Reviewing a minibinder against the bacterial toxin RelE

This site on RelE, a bacterial addiction module toxin, asks a binder to cover aromatic and aliphatic side chains while accommodating the arginines, lysines and aspartate around them. Nonpolar surface benefits from burial, but charges pay a price for losing their water.

The target sequence is: MWTVKILDDAVEAEIRALPEDLRARLGRAIDLIETEGLDRLPRDLVRHLEGKLWELRIQARSGISRAIYVTANRKLVIVVRVFVKKTQKTPTKELAIARRRAKDIE

The starting design, an 87-residue helical minibinder, is: MKELFDEAEKEFNEIVRKYGSGENLSEEAKKEIREAASDIIEIAHLLAAKDPKAADIYFELREVIASDSEKAKELINKLREILEEVE

The two are predicted to dock like this:
Amino acid sequence: MWTVKILDDAVEAEIRALPEDLRARLGRAIDLIETEGLDRLPRDLVRHLEGKLWELRIQARSGISRAIYVTANRKLVIVVRVFVKKTQKTPTKELAIARRRAKDIE
Amino acid sequence: MKELFDEAEKEFNEIVRKYGSGENLSEEAKKEIREAASDIIEIAHLLAAKDPKAADIYFELREVIASDSEKAKELINKLREILEEVE
């Protein structure tokens, strides 16, 4: 059984700031990870970024959001950054924020 | 991690011997094969932190683990090589 945690209040605020359709789709992606794990995710949902950083690629009518996560210990996903993205590539600034937040997660 | 990987590989090989592999397998059999391979797929995802080739293996294994046991075993061997390098 998989668990998805939101790292802290800052990330929770980022999720609350999403347009409603993007927030709902992120919630469905989280539910999918918790019920199916990492092995049955739609191919377009997940991308490896660098090192331990991965991202969920969430698309809806309002636009595109990304949820950057790491895996920690067995069957634990920690979401460390959520943002709305206008381009296909994750901006360098967002990677830096996620990297800092994930620094002490093993 | 090596111990988890060894046990997961044994479990995968046992379930493949029981059901075979292929797109013609029942959905229940494919589900059991994927469940037996879940730890291997998890390890591939984790090893991407040390070697990005493991991320490629993660995506490929998900595609073939129940349908093509020879390709799955080839990918598992590549994953073992990465695991031994990063130990």

The binder meets the target with its second and third helices. Every swap is made in the binder, on the running best, which begins as the starting design. All structures are modelled, and every verdict on binding is a prediction drawn from them, with nothing measured.

1. If you put glutamate in place of Asp39 and leucine in place of Ala55, predicted binding goes down. Binder Asp39 only grazes target Lys75, whereas Ala55, on the third helix, sits against target His48 and Trp54. The variant has no dependable pose. Crowding of those rings is plausible, though this pair cannot assign the loss to either swap.

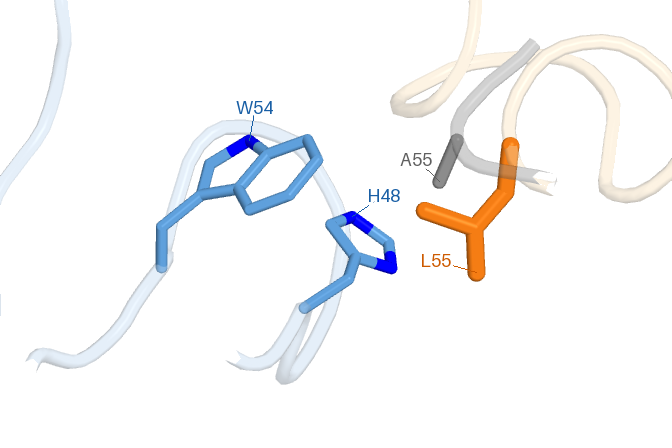
Leucine in place of binder Ala55 near target His48 and Trp54, with the old side chain gray, the new one orange and target residues blue. The close-ups each come from a single predicted structure, whose polar contacts are dashed; the text goes by what most predictions agree on, which may be fewer bonds.

2. With leucine in place of Ala49 and threonine in place of Arg62, the target is predicted to be engaged far worse than by the running best. Binder Ala49 rests on target Lys52, while Arg62 lies against target Asp39 and hydrogen bonds to its backbone and that of target Leu41. No reliable placement emerges, so added bulk at 49, lost reach at 62, or both could be responsible.

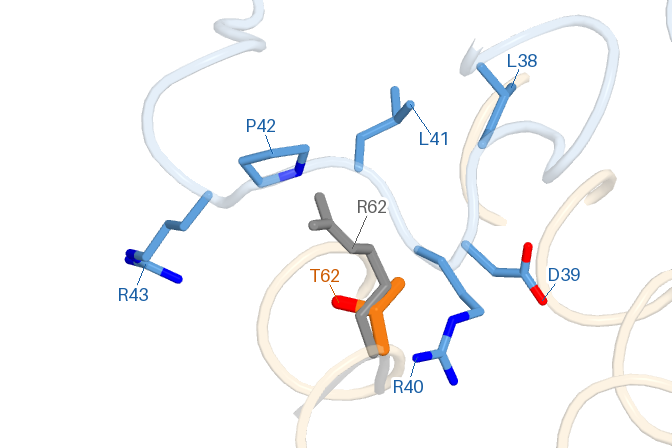
Threonine in place of binder Arg62, laid onto the earlier pose near target Asp39, Leu41 and Arg43.

3. Checked in silico, isoleucine in place of His45 looks like a large downgrade. This second-helix histidine nestles among target Leu38, Trp54, Tyr69 and Thr71 and hydrogen bonds to the tyrosine. Isoleucine has neither a flat ring nor polar side-chain atoms, which may be why the complex no longer models convincingly.

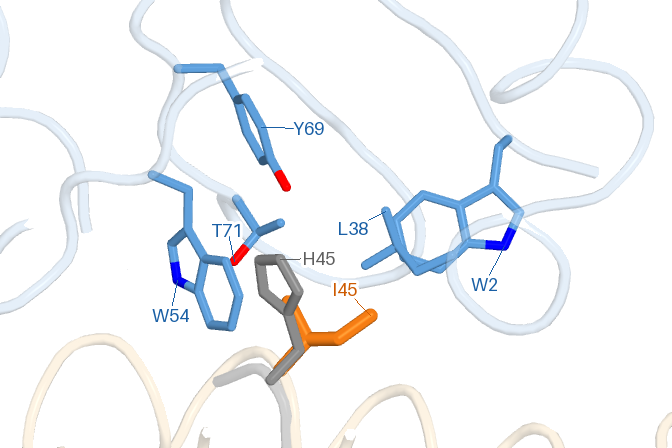
Isoleucine in place of binder His45, laid onto the earlier pose among target Leu38, Trp54, Tyr69 and Thr71.

4. Swapped into the running best, isoleucine in place of Leu46 and leucine in place of Ala48 severely impair predicted binding. On the second helix, Leu46 touches target Thr71, and Ala48 lies against target His48 and Trp54. The variant's position is uncertain. Leucine may not fit where a methyl group meets the rings, though the altered branching at 46 could also matter.

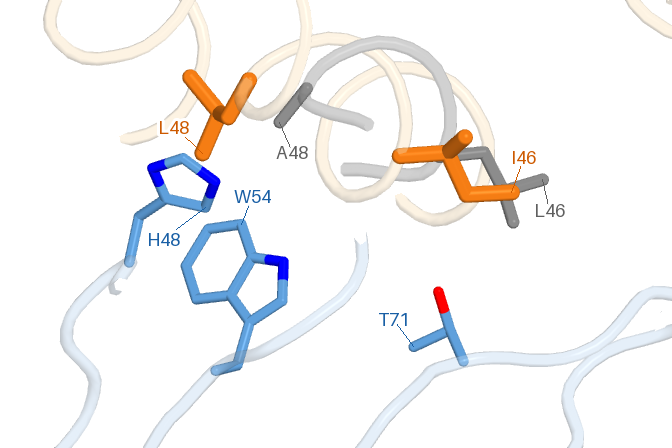
Leucine in place of binder Ala48 and isoleucine in place of Leu46, with target His48, Trp54 and Thr71.

5. If you put tyrosine in place of His45, predicted binding drops sharply. No trustworthy pose remains to show new contacts. Tyrosine is aromatic and can hydrogen bond, so those properties alone seem insufficient. It is probably too long for the space histidine occupies between target Leu38, Trp54, Tyr69 and Thr71.

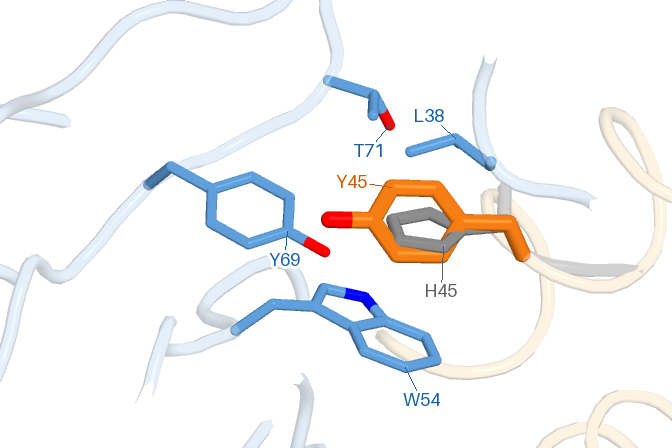
Tyrosine in place of binder His45, laid onto the earlier pose among target Leu38, Trp54, Tyr69 and Thr71.

6. With leucine in place of Ala48 and isoleucine in place of Tyr58, modelled engagement is far worse than for the running best. Binder Tyr58 leans on target Leu38 and Trp54 and hydrogen bonds to that leucine's backbone; binder Ala48 meets the same tryptophan. The variant cannot be placed with confidence. Both swaps may disturb the fit around target Trp54, one adding bulk and the other removing a ring.

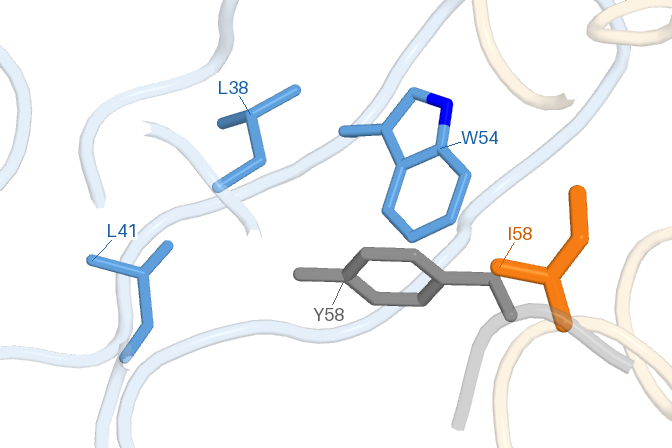
Isoleucine in place of binder Tyr58, laid onto the earlier pose beside target Leu38, Leu41 and Trp54.

7. Checked in silico, aspartate in place of Pro52 looks like an upgrade, and it becomes the running best. The proline, early in the third helix, just brushes target His48; aspartate brushes target His48 and Gly51. Meanwhile binder Tyr58 loses its packing and hydrogen bond with target Leu38. These contacts do not explain the gain, although aspartate often suits the start of a helix.

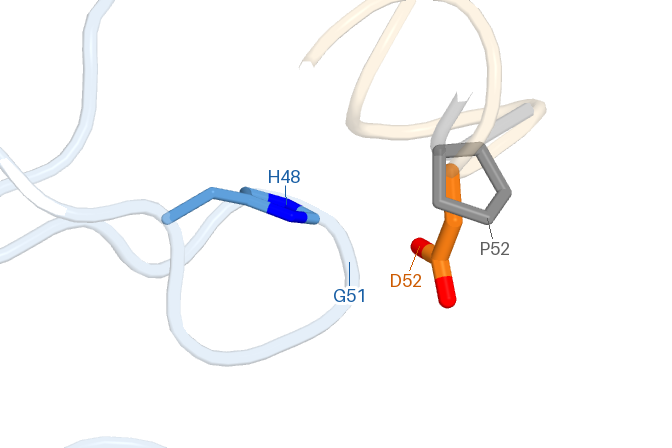
Aspartate in place of binder Pro52, with target His48 and Gly51.

8. Swapped into the running best, leucines in place of His45 and Tyr58 greatly weaken predicted binding. Binder His45 by now hydrogen bonds to both target Tyr69 and Thr71, and Tyr58 still rests on target Trp54. Leucine cannot supply those bonds or an aromatic face, a likely reason no credible pose forms, but the two effects are not separated.

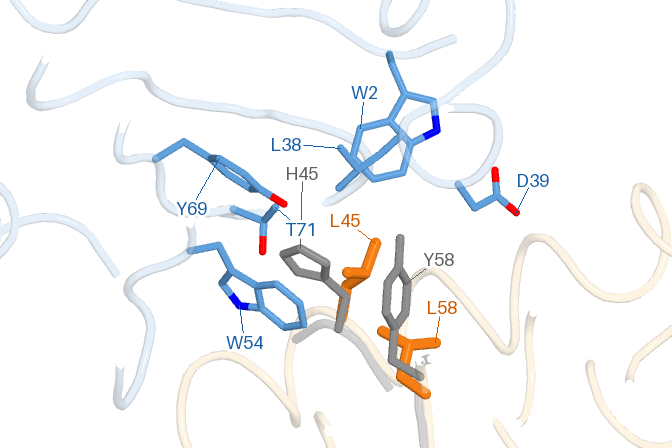
Leucines in place of binder His45 and Tyr58, laid onto the earlier pose near target Leu38, Trp54, Tyr69 and Thr71.

9. If you put alanine in place of Ile15 and isoleucine in place of Arg62, predicted binding goes up, and both swaps join Asp52 in the running best. Position 15, on the first helix, has no steady target contact either way. Ile62 stays against target Asp39 but gives up arginine's backbone hydrogen bonds and its contact with target Arg43. Elsewhere, binder Arg34 now meets target Arg40, and binder Leu46 reaches target Ala72. Removing a positive charge beside target Arg43 may help, though neither swap is tested alone.

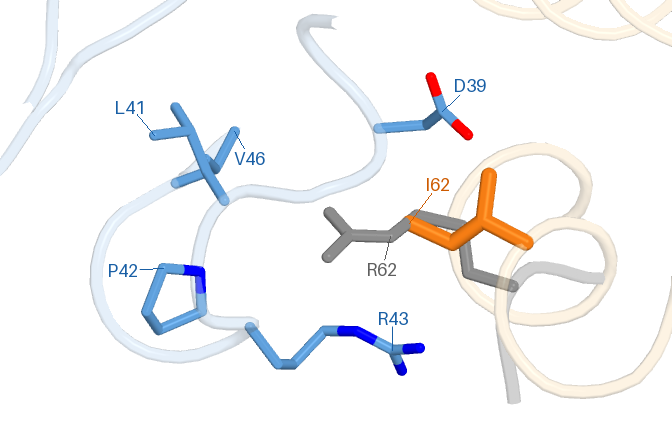
Isoleucine in place of binder Arg62, with target Asp39, Leu41 and Arg43.

10. With aspartate in place of Asn77, the target is predicted to be engaged about as well as by the running best. Neither side chain at this fourth-helix position keeps contact with the target, so the new charge presumably has little to act on. The swap is not kept.

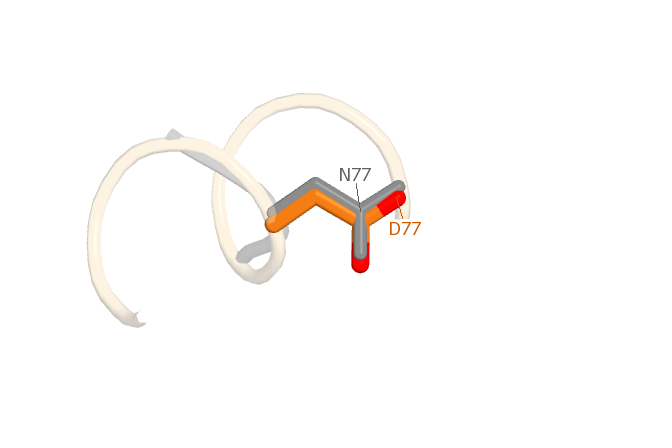
Aspartate in place of binder Asn77, with no target residue close enough to draw.

11. Checked in silico, proline in place of Glu27 with asparagine in place of Asp68 looks like a wash. Position 27 is on the second helix and 68 is in a loop, and neither has a lasting target contact before or after. The running best stands.

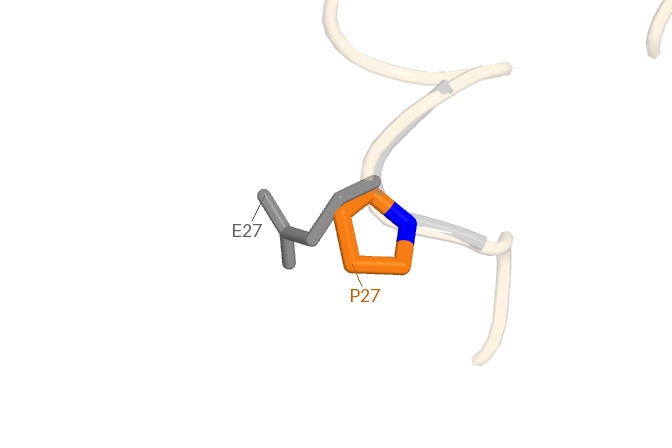
Proline in place of binder Glu27, with no target residue within drawing range.

12. Swapped into the running best, asparagine in place of Asp51 and tryptophan in place of Phe59 badly impair predicted binding. Binder Asp51, in a loop, makes no steady contact, while Phe59 fits against target Arg43, Val46 and Trp54. An oversized ring is the more obvious suspect, but the pose is unresolved and the loop swap cannot be excluded.

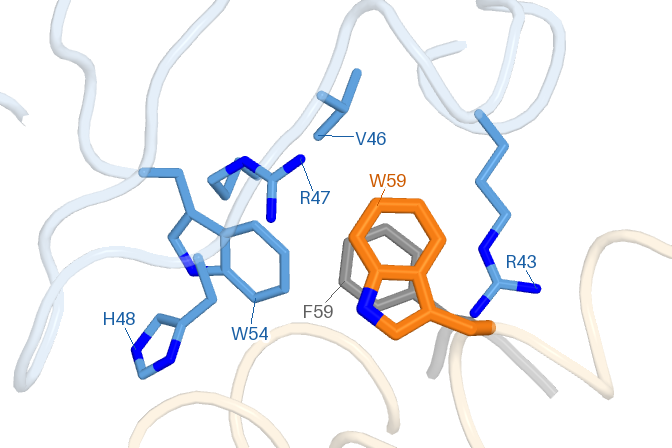
Tryptophan in place of binder Phe59, with target Arg43, Val46 and Trp54.

13. If you put aspartate in place of Glu63, predicted binding stays about where it is. Both acids form a salt bridge from the third helix to target Arg43, suggesting that this pairing tolerates a shorter side chain. The running best keeps glutamate.

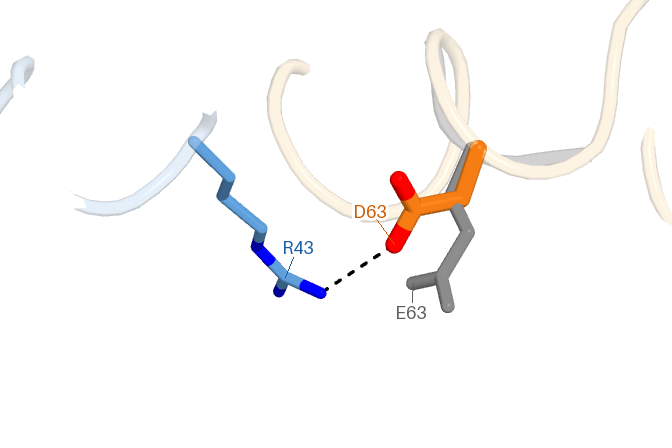
Aspartate in place of binder Glu63, with target Arg43.

14. With serine in place of Glu42 and arginine in place of Glu63, computed engagement is far worse than for the running best. Binder Glu42 lies against target Trp2 and Lys75 and hydrogen bonds to the lysine's backbone, while Glu63 pairs with target Arg43. The variant adopts a different pose, where Ser42 hydrogen bonds to target Asp44 and Arg63 touches target Leu32. These contacts appear to be poor compensation.

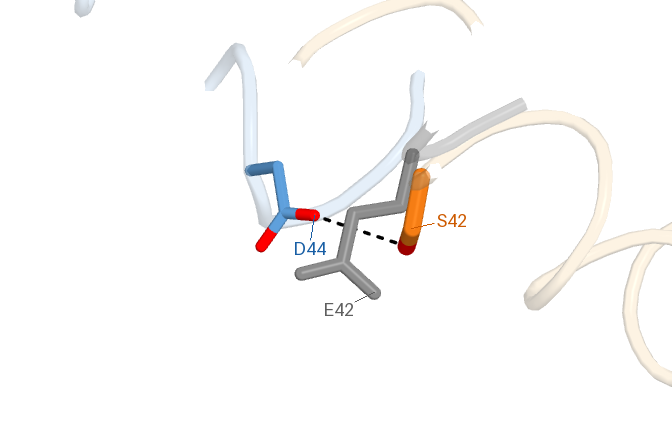
Serine in place of binder Glu42 near target Asp44, with the old binder laid onto the new pose.

15. Checked in silico, arginine in place of Glu63 on its own looks like a large downgrade. The salt bridge to target Arg43 disappears, the new arginine finds no steady partner, and the pose shifts. Since aspartate is tolerated, charge is the likely issue. This swap could also account for the previous loss, leaving the effect of serine at 42 unknown.

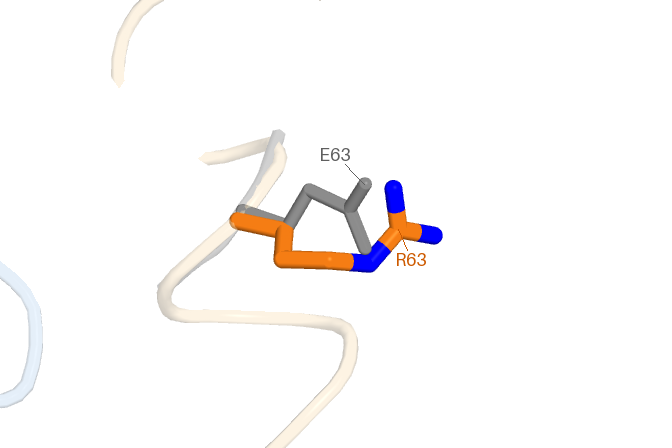
Arginine in place of binder Glu63, with the old binder laid onto the new pose and no target residue near enough to draw.

16. Swapped into the running best, leucine in place of Ala55 strongly impairs predicted binding. Like alanine, it touches target His48 and Trp54. However, binder His45 loses its hydrogen bond to target Thr71, and binder Leu46 leaves target Thr71 and Ala72, although binder Ser38 gains contact with target Lys75. The extra bulk seems to lever the neighbouring helix out of position.

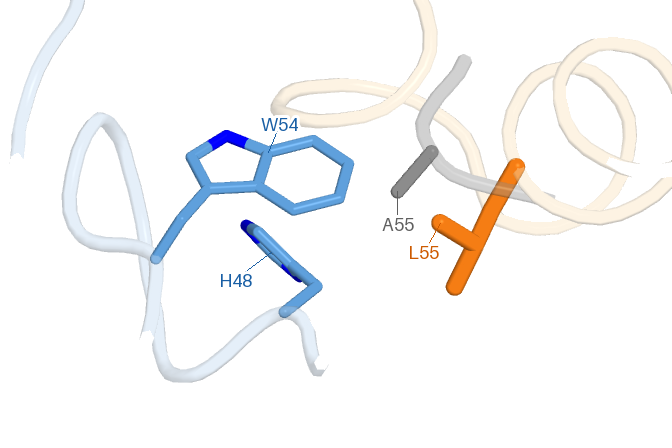
Leucine in place of binder Ala55, with target His48 and Trp54.

17. If you put tryptophan in place of Ile62, predicted binding falls steeply. The indole keeps contact with target Asp39 and adds target Arg43. Binder Glu35 and Glu42 gain salt bridges to target Arg40 and Arg74 respectively, and binder Leu4 also meets the latter. But binder Ile41 leaves target Asp39, and binder Arg34 leaves target Arg40. The large ring probably distorts the fit by more than the new contacts repay.

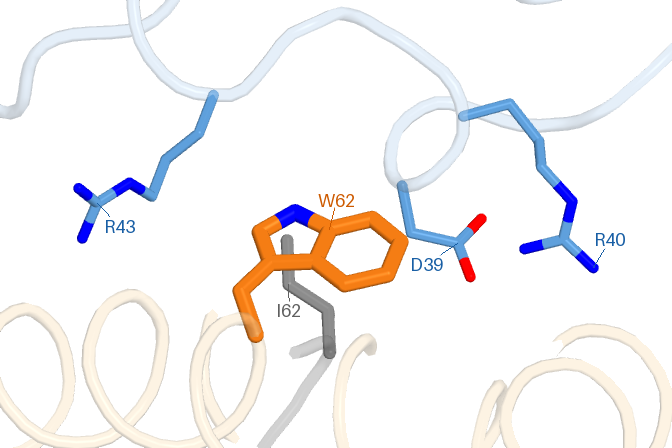
Tryptophan in place of binder Ile62, with target Asp39, Arg40 and Arg43.

18. With leucine in place of Arg34, the target is predicted to be engaged far worse than by the running best. This second-helix arginine rests against target Arg40 despite their like charges, yet removing the apparent repulsion leaves no reliable pose. Arginines can stack, and leucine may lack the reach, but the contacts do not settle the cause.

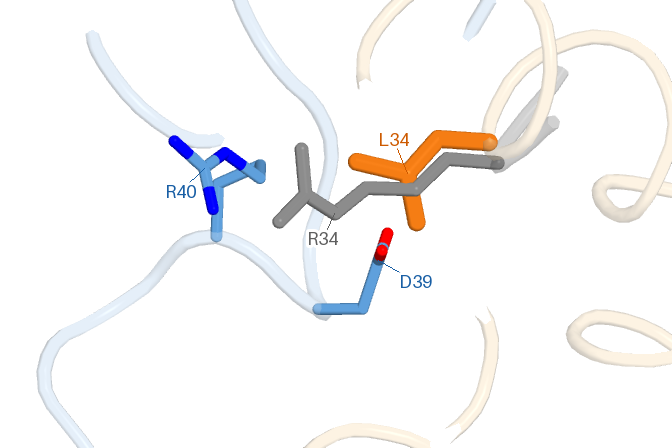
Leucine in place of binder Arg34, laid onto the earlier pose near target Asp39 and Arg40.

19. Checked in silico, leucines in place of Ala48 and Ala49 look like a large downgrade. Binder Ala48 meets target His48 and Trp54, and Ala49 meets target Lys52. The variant finds no convincing placement, perhaps because larger side chains hold this part of the second helix away from the surface.

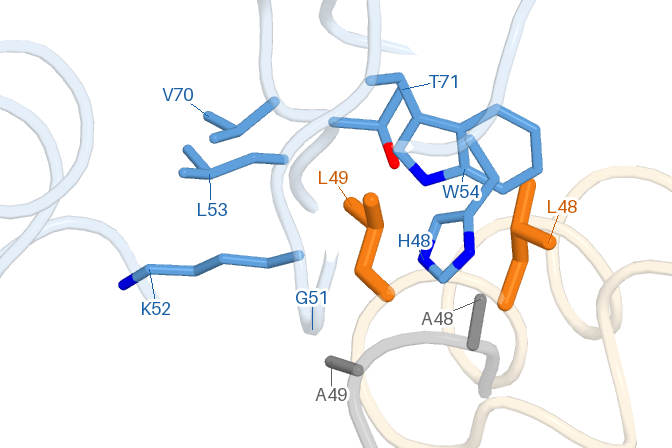
Leucines in place of binder Ala48 and Ala49, laid onto the earlier pose near target His48, Lys52 and Trp54.

The best design overall is variant 9, with alanine in place of Ile15, aspartate in place of Pro52 and isoleucine in place of Arg62. Its interface is modelled with confidence, and it is predicted to bind far better than the starting design.

Its sequence is: MKELFDEAEKEFNEAVRKYGSGENLSEEAKKEIREAASDIIEIAHLLAAKDDKAADIYFELIEVIASDSEKAKELINKLREILEEVE

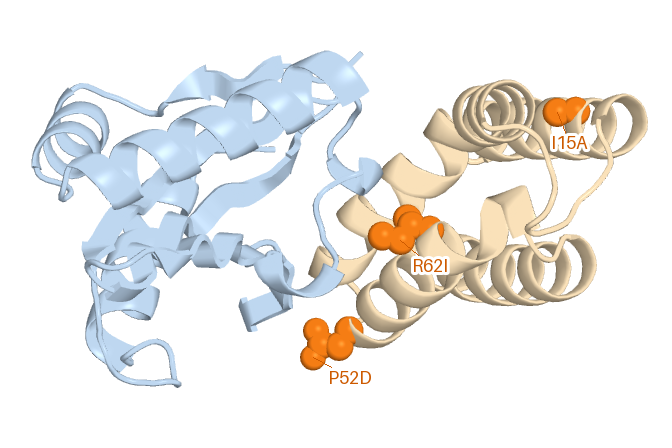
The whole final complex, with the target pale blue, the binder pale orange and side chains that differ from the start as orange spheres.

The predictions favor histidine at binder position 45, packed against target Leu38 and Trp54 and hydrogen bonded to target Tyr69 and Thr71; neither isoleucine nor tyrosine substitutes for it. Against target His48 and Trp54, they favor alanine at binder position 55 and probably at 48. Binder Glu42, Leu46, Ala49, Tyr58 and Phe59 also look worth keeping, though the evidence for these, as for Ala48, comes only from paired swaps.

At the charged rim, the predictions favor an acid of either length at binder position 63, facing target Arg43, and arginine over leucine at 34. They also favor aspartate at 52 and, together with alanine at 15, a compact isoleucine at 62. The things to avoid are a positive charge at 63, a bulky ring at 62, and larger side chains where the binder's alanines meet the target's rings.